Mutations in a minibinder against ribosomal protein bL12

The target is bacterial bL12, a protein of the large ribosomal subunit. The site is mostly helical, combining a largely hydrophobic surface in the N-terminal region with a patch of aliphatic and basic side chains nearer the C-terminus. No experimental measurements enter this work: all structures and effects on binding are computational predictions.

Target sequence: MSDINKIVEEIEKLSILEVADLVKLLEEKFGVSAAAPMMVAGAAPATSATAPAEEKDSFDVVITSGGANKIAVIKAVRELNQTLGLKEAKDLVEAAPKTVLESAKKEDAEAAKKKLEEAGATVELK

Starting binder sequence: SRRAAREREMGLFIIDELMRLLERRFDELGGEEAEMAMELHDRLSVARPAVRRQLRAVRRAMQ

Modelled complex:
Amino acid sequence: MSDINKIVEEIEKLSILEVADLVKLLEEKFGVSAAAPMMVAGAAPATSATAPAEEKDSFDVVITSGGANKIAVIKAVRELNQTLGLKEAKDLVEAAPKTVLESAKKEDAEAAKKKLEEAGATVELK
Amino acid sequence: SRRAAREREMGLFIIDELMRLLERRFDELGGEEAEMAMELHDRLSVARPAVRRQLRAVRRAMQ
Repeated sequence: MSDINKIVEEIEKLSILEVADLVKLLEEKFGVSAAAPMMVAGAAPATSATAPAEEKDSFDVVITSGGANKIAVIKAVRELNQTLGLKEAKDLVEAAPKTVLESAKKEDAEAAKKKLEEAGATVELK
Repeated sequence: SRRAAREREMGLFIIDELMRLLERRFDELGGEEAEMAMELHDRLSVARPAVRRQLRAVRRAMQ
């Protein structure tokens, strides 16, 4: 138990590069790896080009607050819009309220809102 | 073995502390370091449940 406090102190001194080395060692020691994502062959997207054009079917997904765990929210934002760079996604979450997706389909907007809320953000659809 | 269980208990503790460290420092990181922090956090989030499953298996084998 006294060694726990010393370990925490050593961890707090680590640079990001040293943390990277430690993560690699932990993965090797326990034989775990995130390097092999299981790509489930999702069915080819069934394109349904038909939409009733009478109702609003596009929404803007707006983050109103990034919450307490910005890393998780930023990762979710980048997964939703893979063209965003890290700086852009980080700035977006820090500058809330901000639009994450523009003119998203209702289904996509709701999924995005749910994903962002699970990460800890507060989200509105407009 | 008890050693294997202890090693996994310590590993889980270290994983948790590293994830907390990355979260605390993230606001201060920019550019490449912030990208690395996010990647490392994700790798730890995958490793954590895997090591926990190993720990449970080791403990079950020790009964």

The 63-residue binder meets the site with two helices joined by a short loop. Mutations always refer to the binder. Each variant is made from and compared with the baseline, the best design so far, and its mutations are kept only if it ranks higher.

Variant 1. E17T leaves the ranking about the same. Binder E17, in the first helix, lies against target V8 and I11, whereas the shorter threonine reaches only I11. Elsewhere, binder L18 gains contact with target I11, and binder E7 loses its salt bridge to target K29. The carboxylate at position 17 appears dispensable beside these nonpolar residues. The starting design remains the baseline.

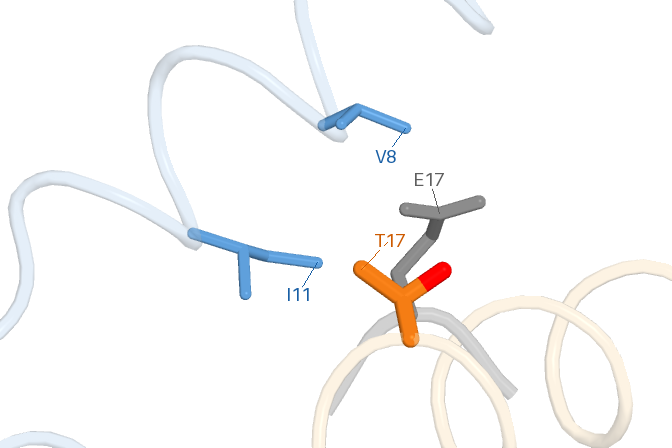
E17T beside target V8 and I11, with the old side chain in gray, the new one in orange and target residues in blue. Throughout, dashed lines are the polar contacts of just the one model drawn; a bond that most other predictions lack is treated as absent in the text.

Variant 2. G31D is expected to enhance affinity. The glycine, at the start of the second helix, only grazes target L86. Aspartate rests against target I71 and forms a salt bridge with target K75, plausibly supplying an anchor suited to this basic patch. Nearby contacts rearrange: binder F26 trades target K90 for K75 and L86, and binder D27 loses its salt bridge to target K70. G31D enters the baseline.

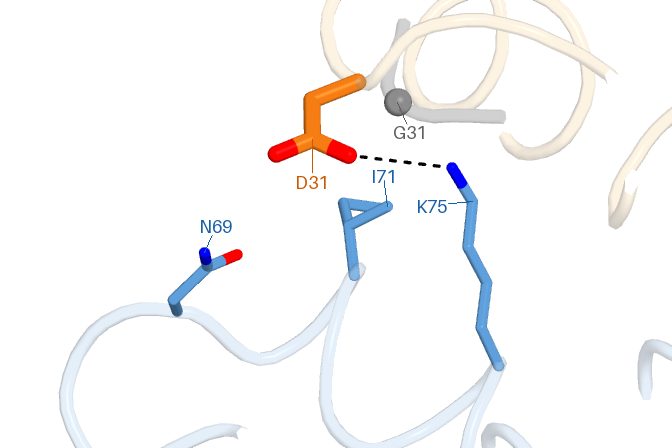
G31D with target N69, I71 and K75.

Variant 3. The combination of A4R, E23M and M36R ranks lower. Position 4 has no persistent target contact as either residue. Binder E23 touches target L86 and hydrogen-bonds through its backbone to target R78, while methionine merely brushes R78. In the second helix, R36 keeps target I16 but loses the L17 contact made by methionine. Removing an acid from a basic region and placing a charge on a hydrophobic one could both contribute.

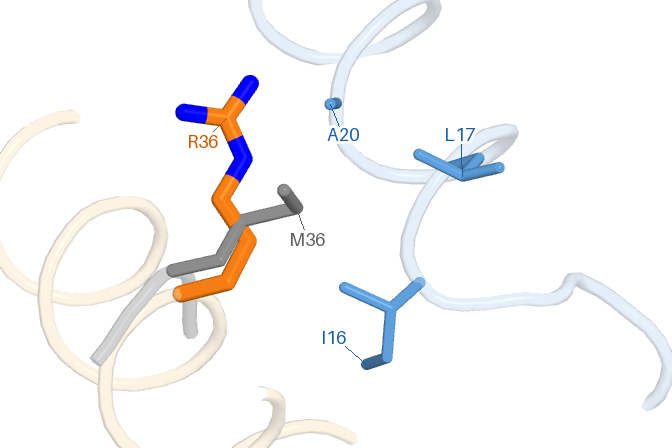
M36R with target I16, L17 and A20.

Variant 4. E23Q, F26W and G30W together give a predicted loss. Binder Q23 exchanges target R78 and L86 for N69 and I71. The larger W26 retains target I71, I74 and L86 and reaches K90, but gives up K75 and R78. In the loop, W30 leans on target K87 and K90, where glycine only skimmed K75. The salt bridge from binder D27 to target R78 also disappears, suggesting that the added bulk displaces this end of the binder.

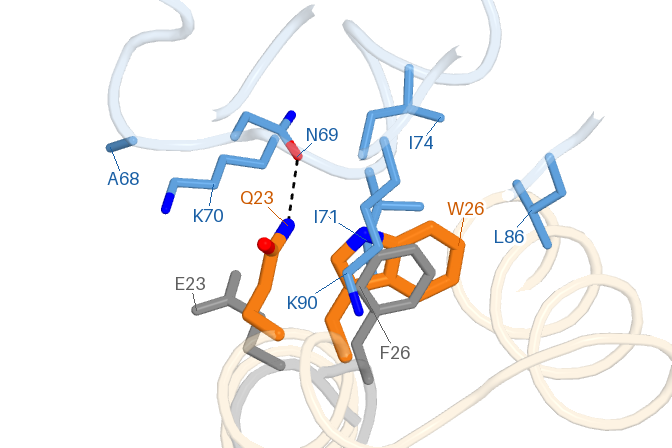
F26W and E23Q with target residues including N69, I71, I74, L86 and K90.

Variant 5. With F26Y, A37Q and A47L, the design is expected to be a weaker binder. Binder F26 sits among target I71, I74, K75, R78 and L86, and tyrosine keeps only K75 and L86. In the second helix, Q37 meets target I16 and L47 meets target L26, E27 and V32, where the alanines hardly made contact. These additions do not rescue the variant. The tyrosine hydroxyl may fit poorly among aliphatic groups, although its effect is not isolated.

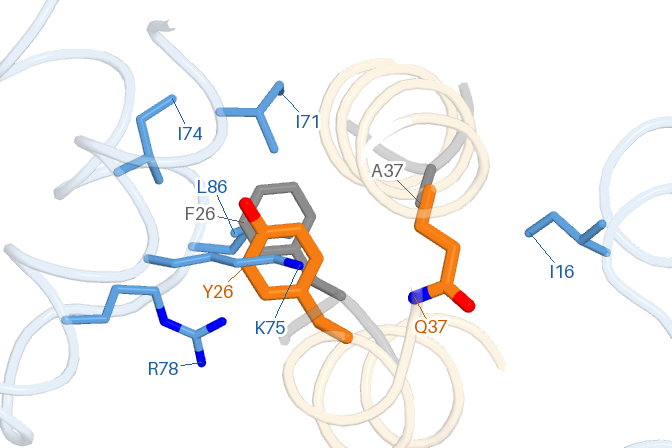
F26Y and A37Q with target I16, I71, I74, K75, R78 and L86.

Variant 6. G11A, E35R and S45L bring a predicted gain. In the first helix, A11 settles against target F30, which glycine scarcely reached, and binder E7 also gains contact with that ring. In the second helix, L45 lies along target K87, whereas serine had no stable partner. Position 35 touches target I71 both before and after its charge reversal. Added nonpolar contact and the greater helix propensity of alanine and leucine are plausible causes, but no single mutation can be credited. All three are carried forward.

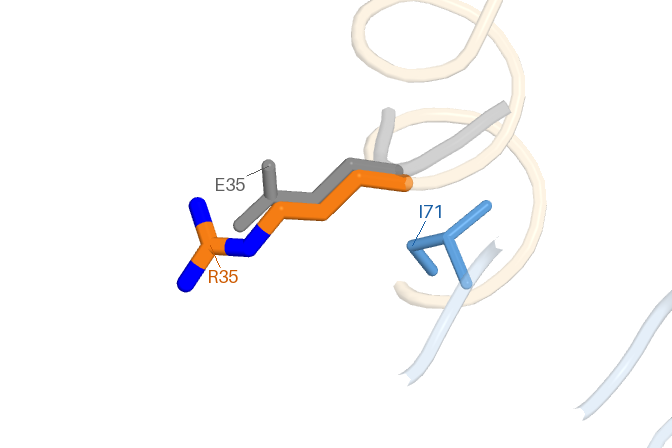
E35R beside target I71.

Variant 7. L18Q, M38L and R43K together rank far lower. Binder L18, in the first helix, contacts target V19 and L22, and the polar glutamine retains only L22. At position 38, leucine keeps target I71 and K90 but swaps I74 for L86. Binder K43 preserves the arginine's contact with target V23 and salt bridge to E27, losing A34. Binder D31 also parts from target N69 and I71. An amide on the hydrophobic surface is a likely cost, though the other mutations may share responsibility.

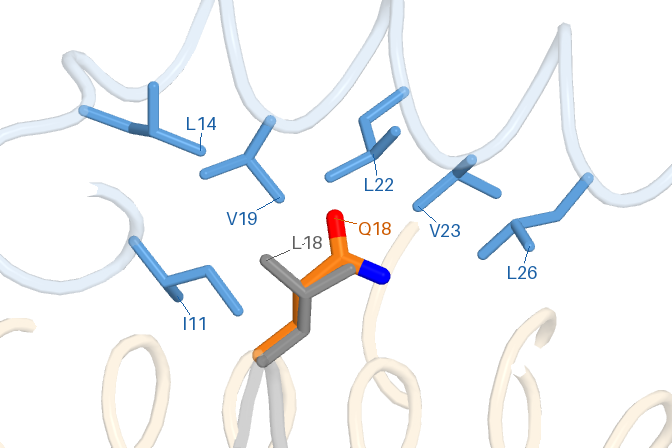
L18Q with target residues including I11, V19 and L22.

Variant 8. A large predicted loss follows E17I, F26Q and V51A. The complex cannot be modelled with confidence, so the new contacts are unknown. In the baseline, binder E17 touches target V8 and I11, F26 occupies the patch around target I71, I74 and L86, and V51 meets target F30. Removing the aromatic ring and shortening the valine may strip hydrophobic support from both regions of the site at once.

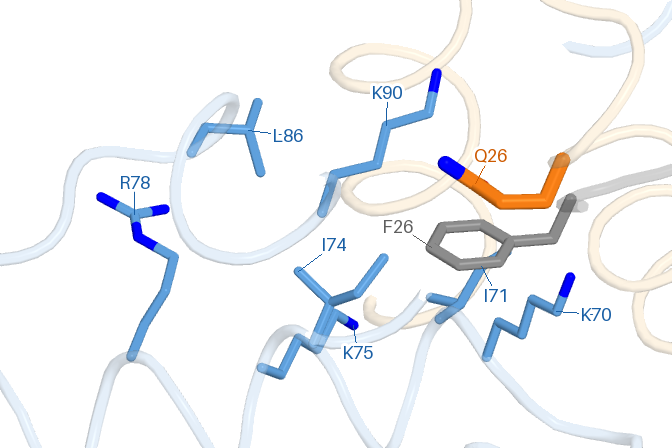
F26Q with target residues including I71, I74, K75, R78 and L86.

Variant 9. H41W is expected to reduce affinity. Binder H41, in the second helix, rests on target L86, and tryptophan extends this contact to K87. Binder E23 gains a hydrogen bond to the backbone of target L86, but binder D31 loses contact with target I71. The larger ring may shift the helix at the expense of the fit around position 31.

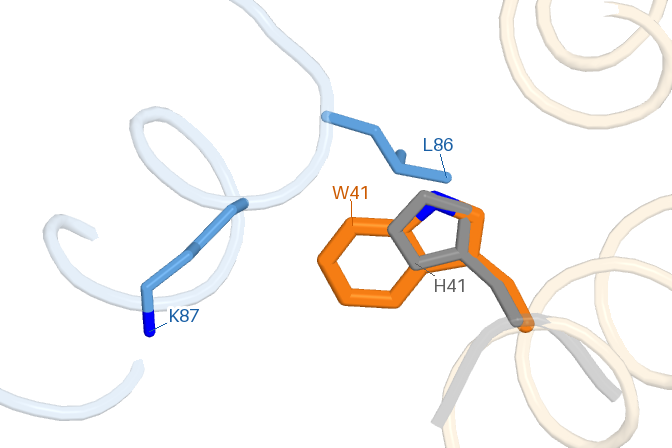
H41W with target L86 and K87.

Variant 10. The pair H41Y and V51F ranks below the baseline. Tyrosine touches target L86 as histidine does, while F51 adds target L26 and V32 to the valine's contact with F30. However, binder D31 again leaves target I71, binder R43 loses target V23, and binder E23 comes close to the similarly charged target E88. The bulkier side chains seem to gain local contact while disturbing the surrounding interface.

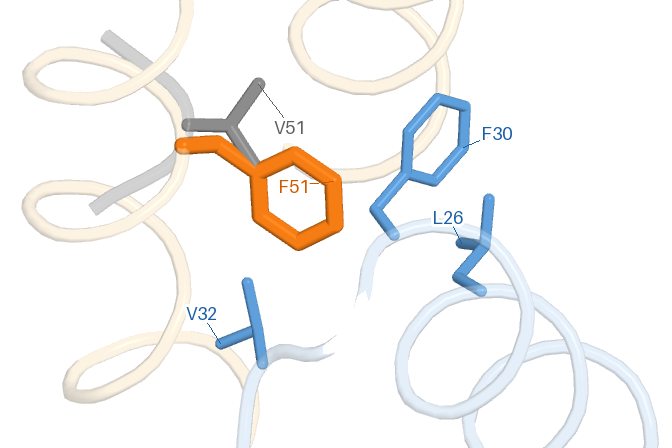
V51F with target L26, F30 and V32.

Variant 11. R8G, L18A and L45T are expected to make a much weaker binder. Each shortens a side chain that meets the target. G8 all but loses the arginine's contact with target F30, A18 gives up target V19 and L22 and only grazes I11, and T45 no longer holds target K87. Lost packing probably explains the result, perhaps compounded by the lower helix propensity of glycine and threonine.

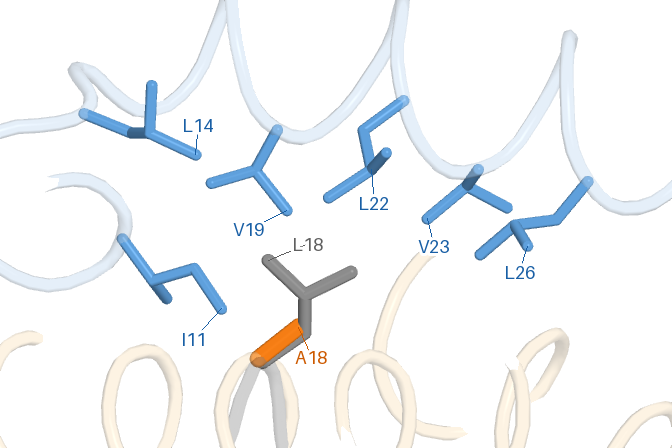
L18A with target residues including I11, V19 and L22.

Variant 12. Combining R8E, M36R and R43S produces a large predicted loss. Binder E8 still touches target F30, and R36 again retains target I16 without L17. The clearest change is at position 43: arginine lies across target V23 and A34 and pairs with E27, whereas serine hardly reaches V23 or E27. Losing both a long nonpolar stem and a complementary charge is a plausible cause, although the three effects cannot be separated.

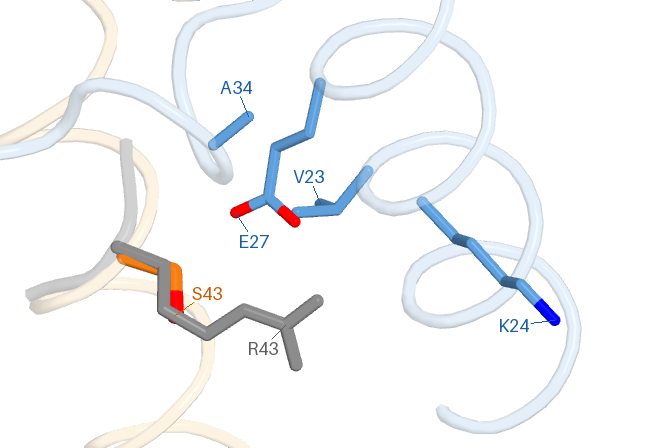
R43S with target V23, K24, E27 and A34.

Variant 13. H41L ranks lower. Leucine keeps the histidine's contact with target L86 and adds K87, but binder D31 loses target N69 and I71, and binder L22 loses target V19. The D31 contact with I71 has now disappeared with tryptophan, tyrosine and leucine at position 41. This suggests that histidine suits the local geometry better than more hydrophobic residues, even one of similar size.

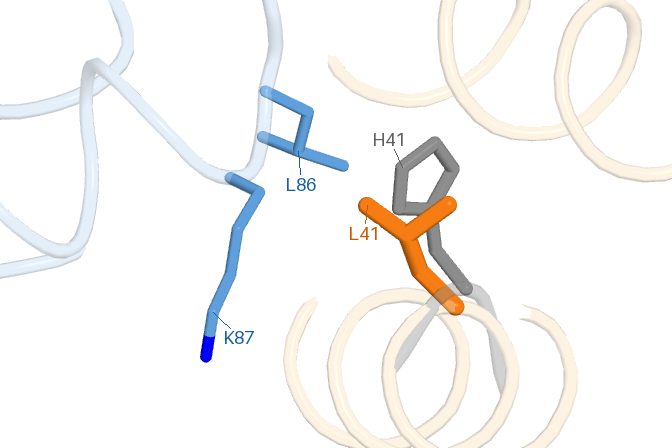
H41L with target L86 and K87.

Variant 14. For E23I, the outcome is a predicted loss. Isoleucine maintains contact with target L86 but lacks the hydrogen bond that the backbone of binder E23 makes to target R78. Binder E7 also loses target F30. Together with the methionine and glutamine variants, this single mutation suggests that an acidic residue best suits this position beside the basic patch.

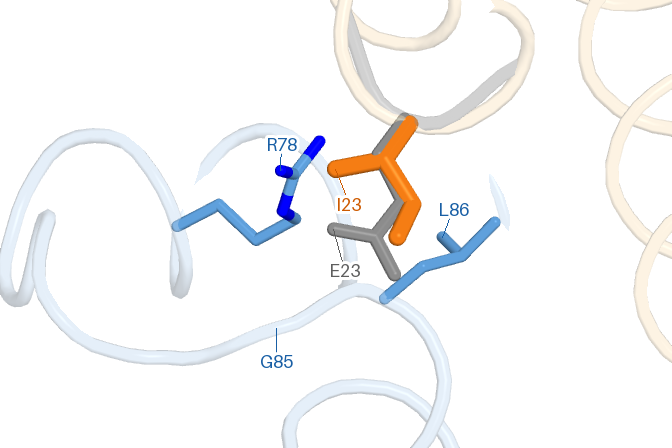
E23I with target R78, G85 and L86.

Variant 15. F26W with Q54Y is expected to reduce affinity sharply. Here tryptophan retains all of the phenylalanine's partners, target I71, I74, K75, R78 and L86. Late in the second helix, Y54 lies against target F30 but lacks the glutamine's hydrogen bond to its backbone. That lost bond or a strained tryptophan fit may matter, but the contacts do not fully explain so large an effect.

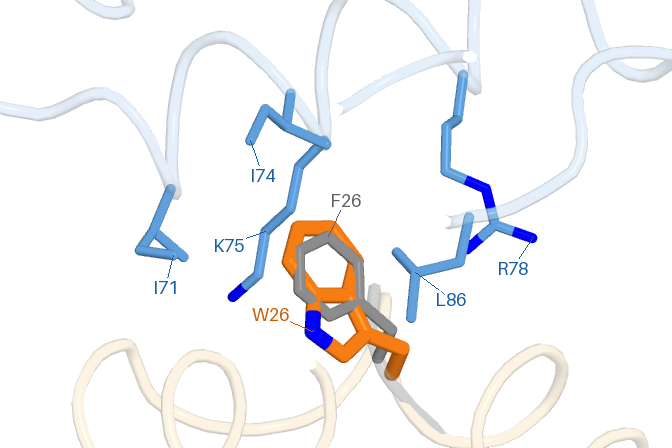
F26W with target I71, I74, K75, R78 and L86.

Variant 16. The reversion D31G is expected to give a weaker binder. In the current baseline, binder D31 hydrogen-bonds to target N69, touches I71 and forms a salt bridge with K75. Glycine sustains none of these, and a new contact between binder D42 and target K90 does not compensate. Position 31 is thus isolated in both directions, and both comparisons favor aspartate, which stays.

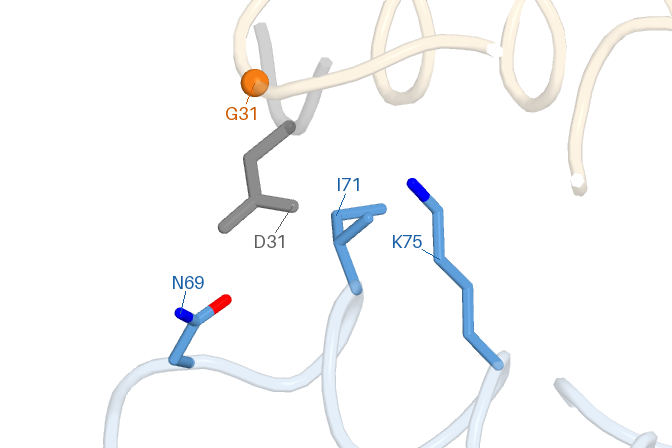
D31G with target N69, I71 and K75.

Variant 17. R25M and L29S together rank higher. Binder R25, late in the first helix, hydrogen-bonds to the backbone of target E12 and L14, whereas methionine lies against target S15 and I16. In the loop, S29 preserves the leucine's backbone hydrogen bond to target K75. The salt bridge between binder R24 and target E12 is lost. Nonpolar contact with I16 may outweigh the lost polar interactions, or serine may suit the turn better. Both mutations join the baseline.

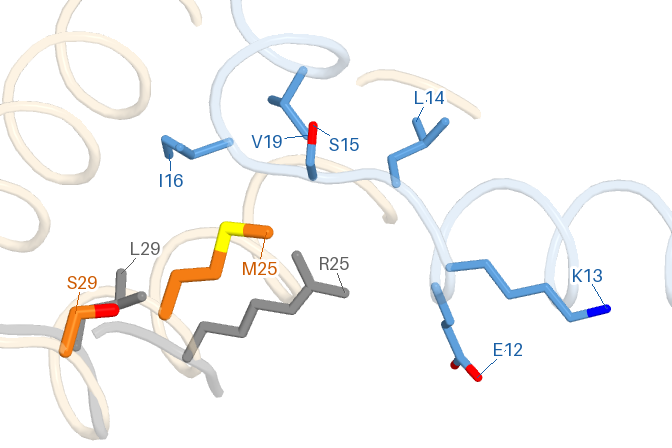
R25M and L29S with target residues including E12, L14, S15 and I16.

Variant 18. E17T with D42E makes no appreciable difference to the ranking. This time threonine keeps both target V8 and I11. In the second helix, E42 preserves the aspartate's salt bridge to target K90 and adds contact along that side chain, while binder M25 loses target S15. The main interactions are conserved, consistent with the neutral result, and the baseline is unchanged.

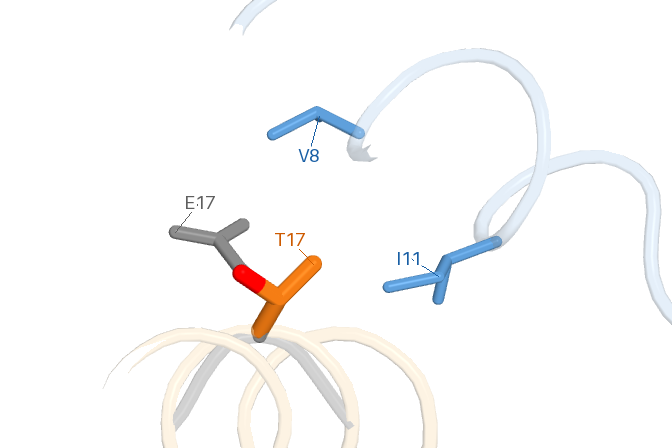
E17T beside target V8 and I11.

The best design overall is variant 17, which carries G11A, R25M, L29S, G31D, E35R and S45L. It ranks far higher than the starting design, and its interface is predicted with confidence.

Final binder sequence: SRRAAREREMALFIIDELMRLLERMFDESGDEEARMAMELHDRLLVARPAVRRQLRAVRRAMQ

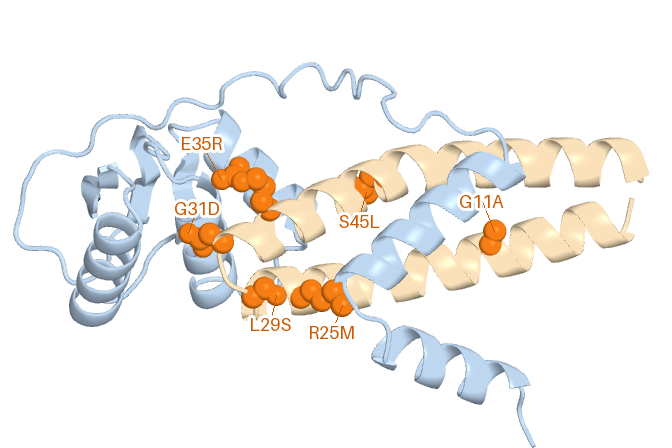
The final complex, with the target in pale blue, the binder in pale orange and side chains that differ from the start as orange spheres.

Against the target's N-terminal region, the predictions favor broad nonpolar coverage. Binder M10, F13, I14 and L21 cover target I4, I7, V8 and I11, while binder L18, L22, M25, M36, L40 and L44 cover target I16, V19, L22 and V23. Binder R8, A11 and V51 surround target F30, with Q54 hydrogen-bonding to its backbone, and binder R43 pairs with target E27. Several of these positions were never varied, and the others changed only in combination, so their individual importance is inferred.

At the basic patch, the predictions favor a hydrophobic center bordered by acids. Binder F26 and M38 meet target I71 and L86, and binder L45 lies along target K87. Binder D31 pairs with target K75, E23 and D27 with target R78, and D42 with target K90. Single mutations give the firmest support to D31, E23 and H41, whereas position 17 tolerates threonine and position 42 appears to accept either acid.

The predictions argue against removing the acid at binder position 23 or 31, or putting a more hydrophobic residue at 41. With less certainty, they disfavor small or polar residues at 18, arginine at 36, and replacement of R8, F26 or R43. Extra bulk is no reliable gain when it unsettles contacts elsewhere.